The target is the small subunit of nitrite reductase (NAD(P)H) from Verrucomicrobiota.

Target sequence, possibly a single domain: MKKVAQTPFNKICEMNDIPHNAGVCALVDGKQIALFRIGDENELYAISNYDPFSKANVISRGIVGTMGEIPKVASPIYKQQFNLTNGQCIDNPKVSIPTYPIREQGGVVYVSAIENC

Starting nanobody, numbered sequentially rather than by an antibody scheme: EVQLLESGGGLVQPGGSLRLSCAASGRSRRFYAMGWFRQAPGKGREFVATITRIGGTTYYGDSVKGRFTISRDNSKNTAYLQMNSLRAEDTAVYYCAAIRFANGNADDEEFYDYWGQGTQVTVSS

Predicted starting complex, target first:
């Protein structure tokens, strides 16, 4: 018997709606999720918009960069940096924010509000 | 346009070893992760192992943990699966697969965007 897919994805936007090397905030099943489109291969990342250091929903307005191969975003308030692949704060590894599944098909971006483990 | 090519399959005796390779080519080569699934005759596809590009984090299926080791060479866009202490139940077609975008659900085939054609591994006396 074939199992039914269990991860719910929501159609969110088109790839081009996410500015290159920058982010936007999306509301996904009631959660504010920051979406980023980065680099020449259009790498997509979905991370919580909530910055626990400033206690504000501002991550999508952060400045994108890299540390070696690690894509990161710096919060606009106190400049704390988060690894986009896993949500860990680079400057304080005891702190992490959630990341979320993200996909693209035919130029359309899909996101799940079920946190990555 | 993205192609994953498996190699290294074959016939081996129980207790033997094989090393599989999966080379990625095409336009998009900076995958978040590369790994293997396998499918034995009459069975569903089973997660074997995966490794992330950034950090080199590895994940293994319970049935292969301790016997199989996954590695990758990012300069060659190639992943390797070292299979030791092979058993008859390891007989399957092994498919290379890749995840395009970062996520934490590496053992779920739903998240794999690209698939190879498969290579046969047969463990038999």
């Amino acid at each position: 018997m074939k199992k039914v897919a269990q991860t719910p994805f929501n159609k969110i936007c088109e790839m081009n709606d996410i500015p290159h090397n920058a982010g936007v905030c999306a509301l996904v099943d009631g959660k504010q999720i920051a979406l980023f489109r980065i680099g020449d291969e259009n790498e997509l990342y979905a991370i919580s918009n909530y910055d626990p250091f400033s206690k504000a929903n501002v991550i999508s307005r952060g400045i994108v960069g890299t540390m070696g191969e690690i894509p990161k975003v710096a919060s606009p308030i106190y400049k704390q940096q988060f690894n986009l692949t896993n949500g860990q704060c680079i400057d304080n590894p005891k702190v992490s924010i959630p990341t979320y599944p993200i996909r693209e098909q035919g130029g359309v971006v899909y996101v799940s509000a079920i946190e990555n483990c | 346009e993205v192609q994953l090519l498996e190699s290294g399959g074959g016939l081996v005796q129980p207790g033997g070893s094989l090393r599989l390779s999966c080379a990625a080519s095409g336009r998009s080569r900076r995958f978040y992760a590369m790994g293997w699934f396998r499918q034995a005759p009459g069975k569903g596809r089973e997660f074997v192992a995966t490794i992330t590009r950034i950090g080199g984090t590895t994940y293994y299926g319970d049935s292969v943990k301790g016997r199989f080791t996954i590695s990758r060479d990012n300069s060659k866009n190639t992943a390797y699966l070292q299979m030791n202490s092979l058993r008859a139940e390891d007989t399957a077609v092994y498919y290379c697969a890749a995840i395009r975008f970062a996520n934490g659900n590496a053992d779920d085939e739903e998240f794999y965007d690209y698939w190879g054609q498969g290579t046969q591994v047969t463990v038999s006396s």

Every structure here is computed rather than measured, and every verdict on binding is a prediction from a modeled interface.

## Variant 1

Q: What does R29Y+R100N+F101Q+N105S do to the starting design?

A: It is computed to be strongly unfavorable. In the starting binder, Phe101 of CDR3 rests against the target's Glu43, Leu44, Ile102, Arg103 and Glu104, while the binder's Arg100 forms a salt bridge with that same Glu104. The variant has no reliable docked position. Losing both the ring and the charge is a plausible cause, though the swaps cannot be separated.

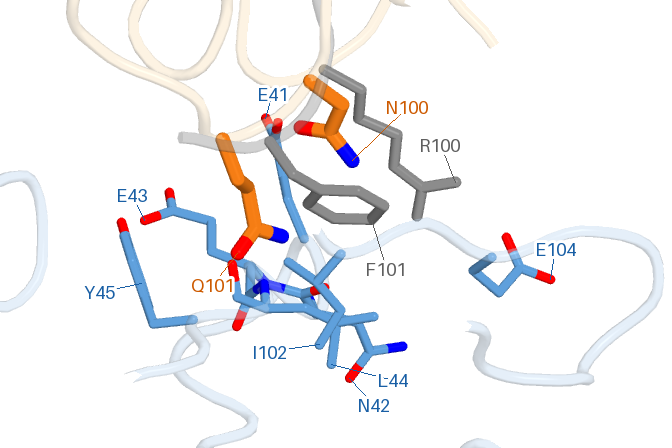
F101Q and R100N laid onto the earlier pose near the target's Glu43, Leu44, Ile102 and Glu104, with old side chains gray, new ones orange and target residues blue. Only one of the repeated predictions is pictured each time, with dashes for its possible hydrogen bonds; only those that persist from model to model count as bonds in the text.

## Variant 2

Q: How does G55E+F101S fare?

A: The calculation disfavors it. The binder's Gly55, in CDR2, has no lasting contact to lose, whereas a small, polar serine could hardly cover the surface under its Phe101. That makes F101S the likelier cause, although the new pose is too uncertain to check.

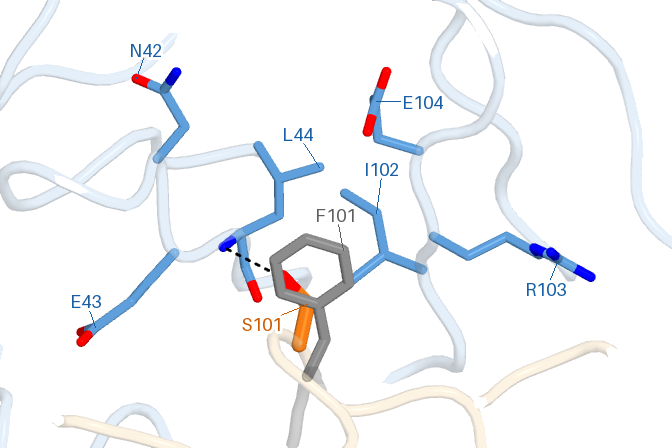
F101S beside the target's Glu43, Leu44, Ile102 and Glu104.

## Variant 3

Q: What comes of A102N+N105V+A106L in CDR3?

A: This is computed to be favorable and becomes the running best. The binder's Ala102 lay against the target's Tyr45 and Thr85; Asn102 instead makes a backbone-to-backbone hydrogen bond with the target's Ile102, a strand residue. The binder's Val105 only grazes the target, and Leu106 makes no stable contact.

Elsewhere, the binder's Ile54 gains contact with the target's Thr85, while its Gly104 loses a backbone hydrogen bond to the target's Asn116. The loop seems to settle differently, perhaps helped by the new backbone pairing.

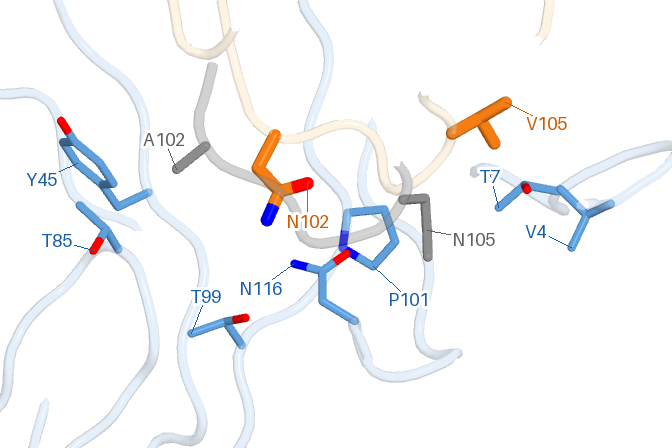
A102N and N105V with the target's Val4, Thr7, Tyr45, Thr85 and Pro101.

## Variant 4

Q: What happens with R53Y+D107G+D108N+D113Y?

A: The calculation strongly disfavors it and cannot place the binder with confidence. In the running best, Arg53 of CDR2 forms salt bridges with the target's Glu43 and Glu69, which neutral tyrosine cannot reproduce. The binder's aspartates do less: Asp107 leans on the target's Lys3, and the others touch little or nothing. The lost arginine is the leading suspect.

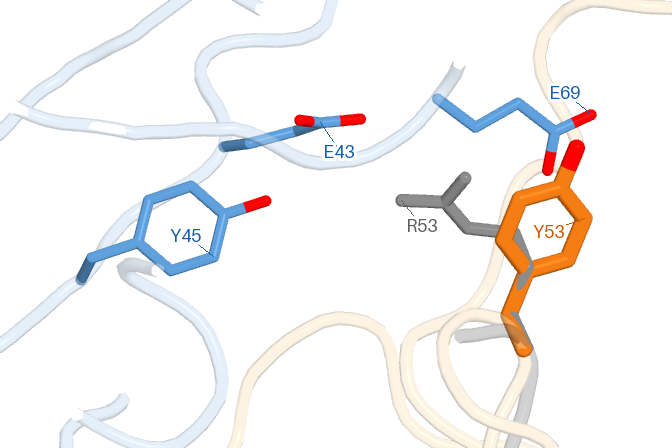
R53Y near the target's Glu43, Tyr45 and Glu69.

## Variant 5

Q: How does N103Q+F111L compare with the running best?

A: It is computed to be unfavorable. The binder's Gln103 meets the target's Arg103 just as asparagine did. Its Phe111, however, lay against the target's Phe9 and Arg103, and Leu111 holds neither. A flat ring probably suits these aromatic and guanidinium neighbors better than a branched chain does. Farther away, the binder's Arg30 loses its salt bridges to the target's Asp40 and Glu41.

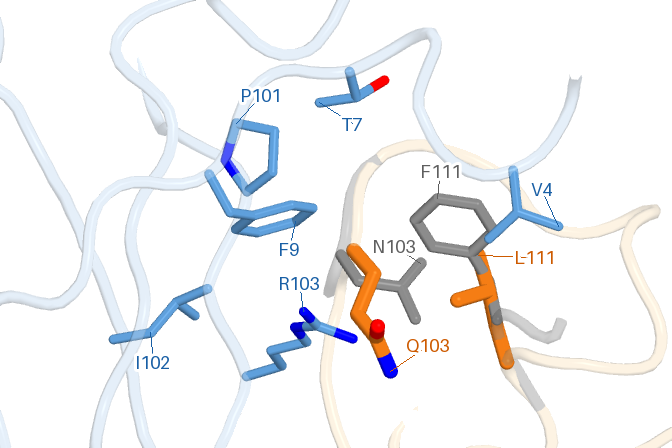
N103Q and F111L around the target's Phe9, Pro101 and Arg103.

## Variant 6

Q: What is the effect of S28M+F111Y?

A: The calculation finds it about neutral, so neither swap is kept. Met28 in the binder's CDR1 only brushes the target's Glu41, as serine did. The binder's Tyr111 loses the target's Phe9 but stays against Arg103, consistent with either aromatic ring serving here.

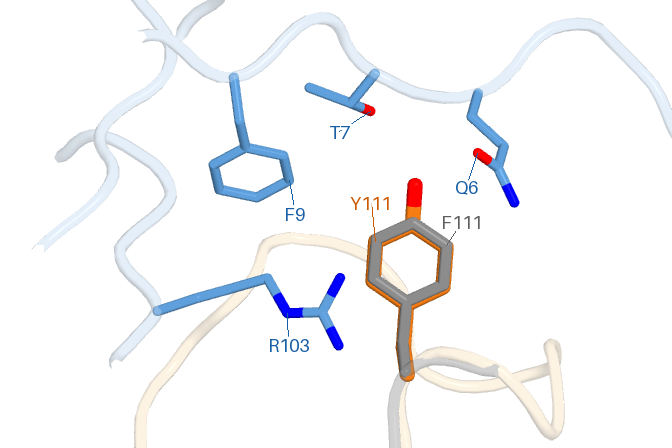
F111Y beside the target's Phe9 and Arg103.

## Variant 7

Q: Where does R30N+F101L+N102L+G104Q lead?

A: The result is computed to be strongly unfavorable, with no dependable pose. The binder's Arg30 had formed salt bridges with the target's Asp40, Glu41 and Glu43, an acidic cluster whose charge asparagine cannot complement. The variant also removes the binder's Phe101 ring and alters the CDR3 stretch that pairs with the target's Ile102. Any of these could contribute.

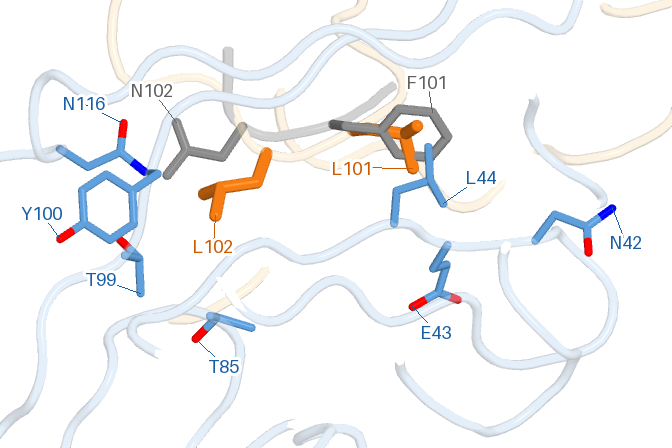
F101L and N102L laid onto the earlier pose, near the target's Glu43, Leu44, Thr85 and Tyr100.

## Variant 8

Q: What does the calculation make of R53A+F101I?

A: It strongly disfavors the pair, and the docking becomes uncertain. Alanine removes the binder's Arg53 salt bridges to the target's Glu43 and Glu69. Isoleucine keeps binder position 101 hydrophobic but lacks the broad face that lay over the target's Leu44 and Ile102. Both losses may matter.

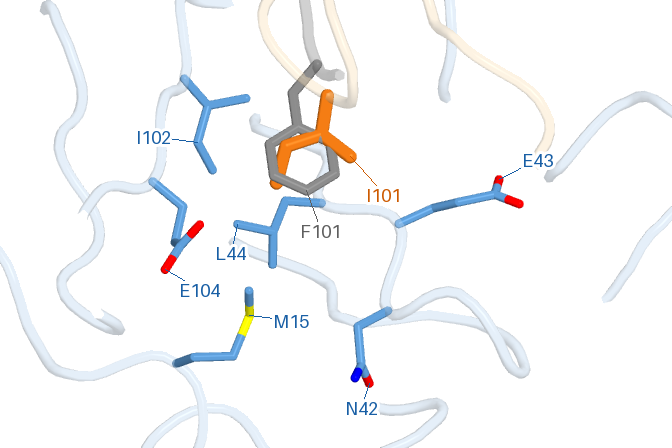
F101I laid onto the earlier pose, by the target's Glu43, Leu44, Ile102 and Glu104.

## Variant 9

Q: How does R30K+N103T turn out?

A: It is favored by the calculation, and both swaps enter the running best. The binder's Lys30 keeps the backbone hydrogen bond to the target's Glu41 and lies against Glu41 and Glu43, but makes none of arginine's salt bridges. The binder's Thr103 only skims the target's Arg103 and nearby residues, while its Phe101 regains contact with that arginine. These contacts do not readily explain the gain, but they suggest the salt bridges at position 30 are dispensable.

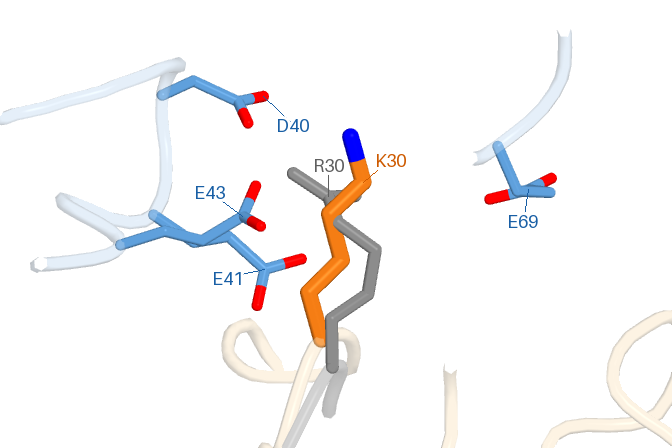
R30K among the target's Asp40, Glu41, Glu43 and Glu69.

## Variant 10

Q: What follows from R53Y+R100T+G104Y+E110Y?

A: This set is computed to be strongly unfavorable and yields no trustworthy complex. It removes charge pairs across the interface: the binder's Arg53 with the target's Glu43 and Glu69, its Arg100 with the target's Glu104, and its Glu110 with the target's Arg103. Neutral replacements probably cannot make up for these, and tyrosine in place of the binder's Gly104 may also crowd the loop.

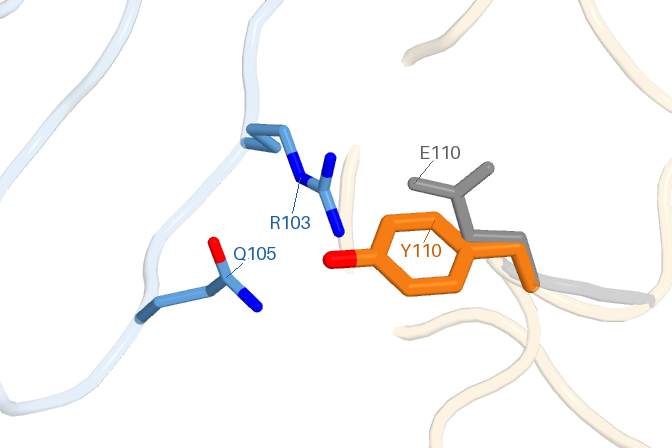
E110Y laid onto the earlier pose, next to the target's Arg103 and Gln105.

## Variant 11

Q: What about R29Y+N102D+D107S?

A: The calculation strongly disfavors it, leaving the binder's position unresolved. The binder's Arg29 and Asn102 had used their backbones to bond with the target's Glu41 and Ile102, respectively, and its Asp107 had no persistent partner. Backbone bonds could in principle survive these swaps, so the contacts leave the result unexplained. Shifting the binder's charge in the negative direction at 29 and 102 may suit this acidic surface poorly.

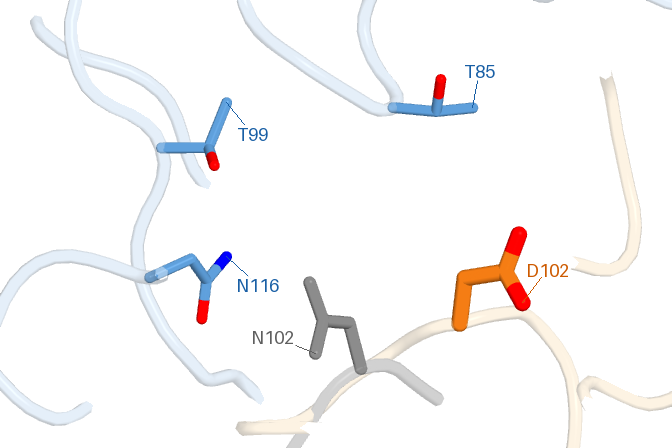
N102D near the target's Thr85, Thr99 and Asn116.

## Variant 12

Q: What does K30R+F31L+G55E+G56R bring?

A: It is computed to be favorable, and the whole set is carried forward. Where glycine offered no steady contact, the binder's Glu55 hydrogen-bonds to the target's Asn83, Thr85 and Asn86, whose amide and hydroxyl groups suit a carboxylate. G55E also appeared in variant 2, which adds to the suspicion on F101S there.

The binder's restored Arg30 recovers a salt bridge to the target's Glu43, and its Arg27 now reaches the target's Asp40 backbone and Glu41. Its Leu31 makes only glancing contact, and Arg56 nothing lasting. The gain plausibly comes from both CDR1 and CDR2, but no swap is isolated.

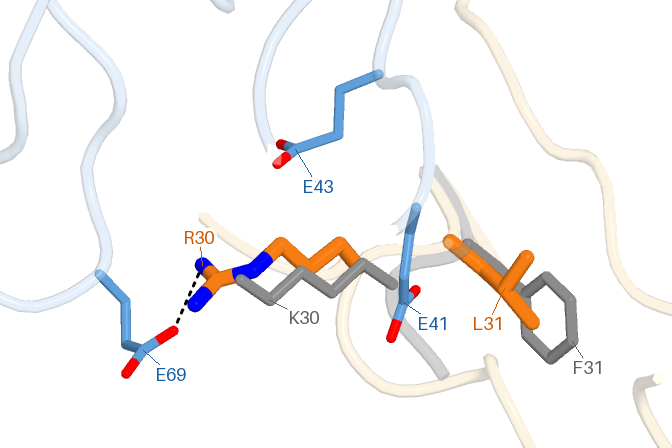
K30R and F31L near the target's Glu41, Glu43 and Glu69.

## Variant 13

Q: How does the design respond to E55D+D108Y+E110R+F111N?

A: The change is strongly disfavored by the calculation. The binder's Asp55, one carbon shorter than glutamate, loses the hydrogen bonds to the target's Asn83, Thr85 and Asn86, apparently for lack of reach. Reversing the charge at binder position 110 breaks the salt bridge to the target's Arg103, and Asn111 gives up the ring's contacts with the target's Phe9 and Arg103. A new contact between the binder's Tyr108 and the target's Ala5 evidently does not compensate.

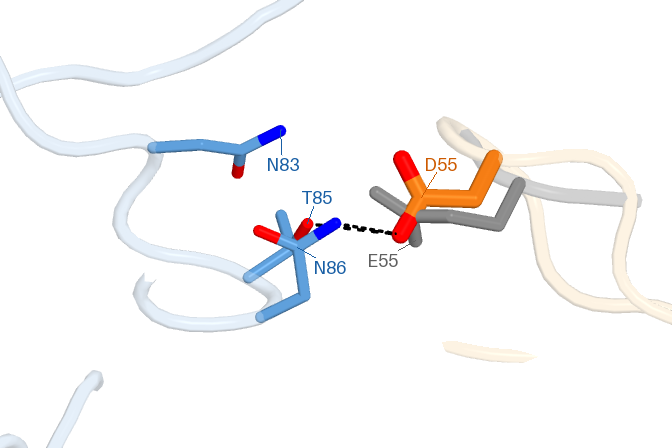
E55D beside the target's Asn83, Thr85 and Asn86.

## Variant 14

Q: What results from D107Y+F111Y?

A: It is computed to make little difference, and the running best stands. The binder's Tyr111 keeps phenylalanine's contacts with the target's Phe9 and Arg103, again suggesting that the ring is what counts. Its Tyr107 newly rests on the target's Val4, with no evident net benefit.

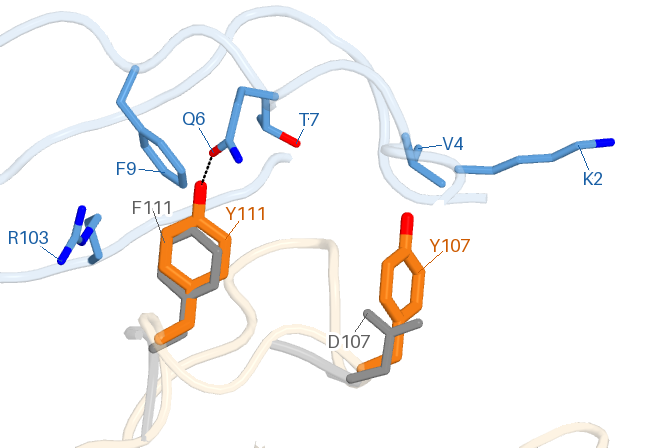
F111Y and D107Y with the target's Val4, Thr7, Phe9 and Arg103.

## Variant 15

Q: What happens under R29L+G104L+D107L?

A: These leucines are computed to be strongly unfavorable, and no convincing pose emerges. The binder's Arg29 had a backbone bond to the target's Glu41, its Gly104 lightly touched the target's Pro101 and Asn116, and its Asp107 had no regular partner. Such sparse contacts explain little. Glycine may permit a loop shape or close approach that leucine cannot.

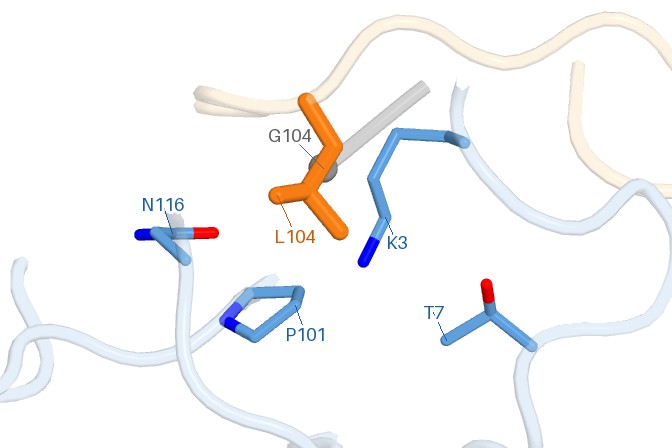
G104L near the target's Thr7, Pro101 and Asn116.

## Variant 16

Q: How does R29N+N102Y+G104L perform?

A: The calculation strongly disfavors it and finds no secure placement. The swaps alter the binder residues whose backbones bond to the target's Glu41 and Ile102, and they add bulk at binder positions 102 and 104. Crowding could pull CDR3 off the target strand, though the loss of the binder's Arg29 may contribute too.

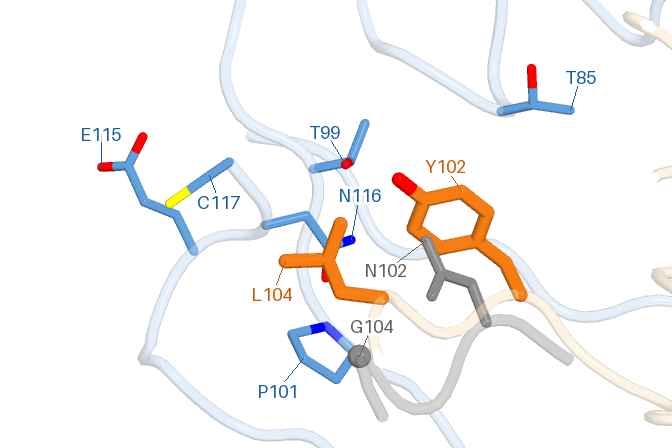
N102Y and G104L near the target's Thr85, Pro101 and Asn116.

## What this target wants

The overall best is variant 12, which carries F31L+G55E+G56R+A102N+N103T+N105V+A106L relative to the start. The calculation strongly favors it over the starting design, and its interface is predicted with confidence.

Final sequence: EVQLLESGGGLVQPGGSLRLSCAASGRSRRLYAMGWFRQAPGKGREFVATITRIERTTYYGDSVKGRFTISRDNSKNTAYLQMNSLRAEDTAVYYCAAIRFNTGVLDDEEFYDYWGQGTQVTVSS

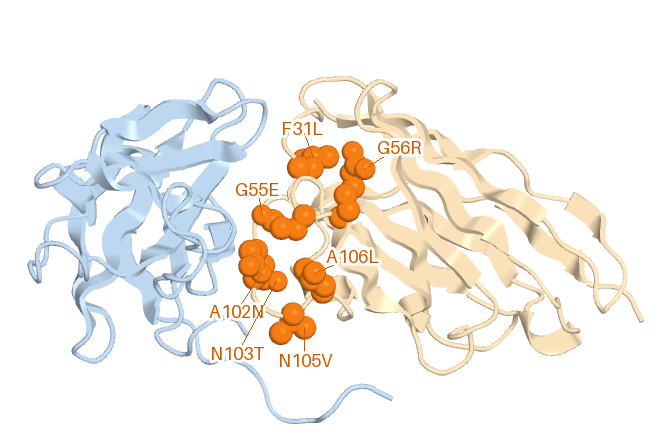
The final complex, with the target pale blue, the binder pale orange and side chains that differ from the start shown as orange spheres.

The predictions favor positive residues facing the target's acidic Asp40, Glu41 and Glu43: the binder's Arg27, Arg29 and Arg53, with arginine or lysine at 30. Much of CDR1's hold on the target's Glu41 runs through backbone hydrogen bonds. In CDR2, they favor Ile54 against the target's Glu69, Pro71 and Thr85, and a glutamate at 55, long enough to reach the target's Asn83, Thr85 and Asn86.

In CDR3, they favor Phe101 over the target's Glu43, Leu44, Ile102 and Arg103, with Asn102 pairing backbones with that Ile102. The binder's Arg100 and Glu110 complement the target's Glu104 and Arg103, respectively, and phenylalanine or tyrosine suits binder position 111.

The predictions argue against removing the binder's rings at 101 or 111, losing or reversing its paired charges at 53, 100 and 110, or shortening Glu55. Every variant replacing the binder's Arg29, Asn102 or Gly104 is also disfavored. Because all swaps come in groups, these preferences are inferred from patterns across variants.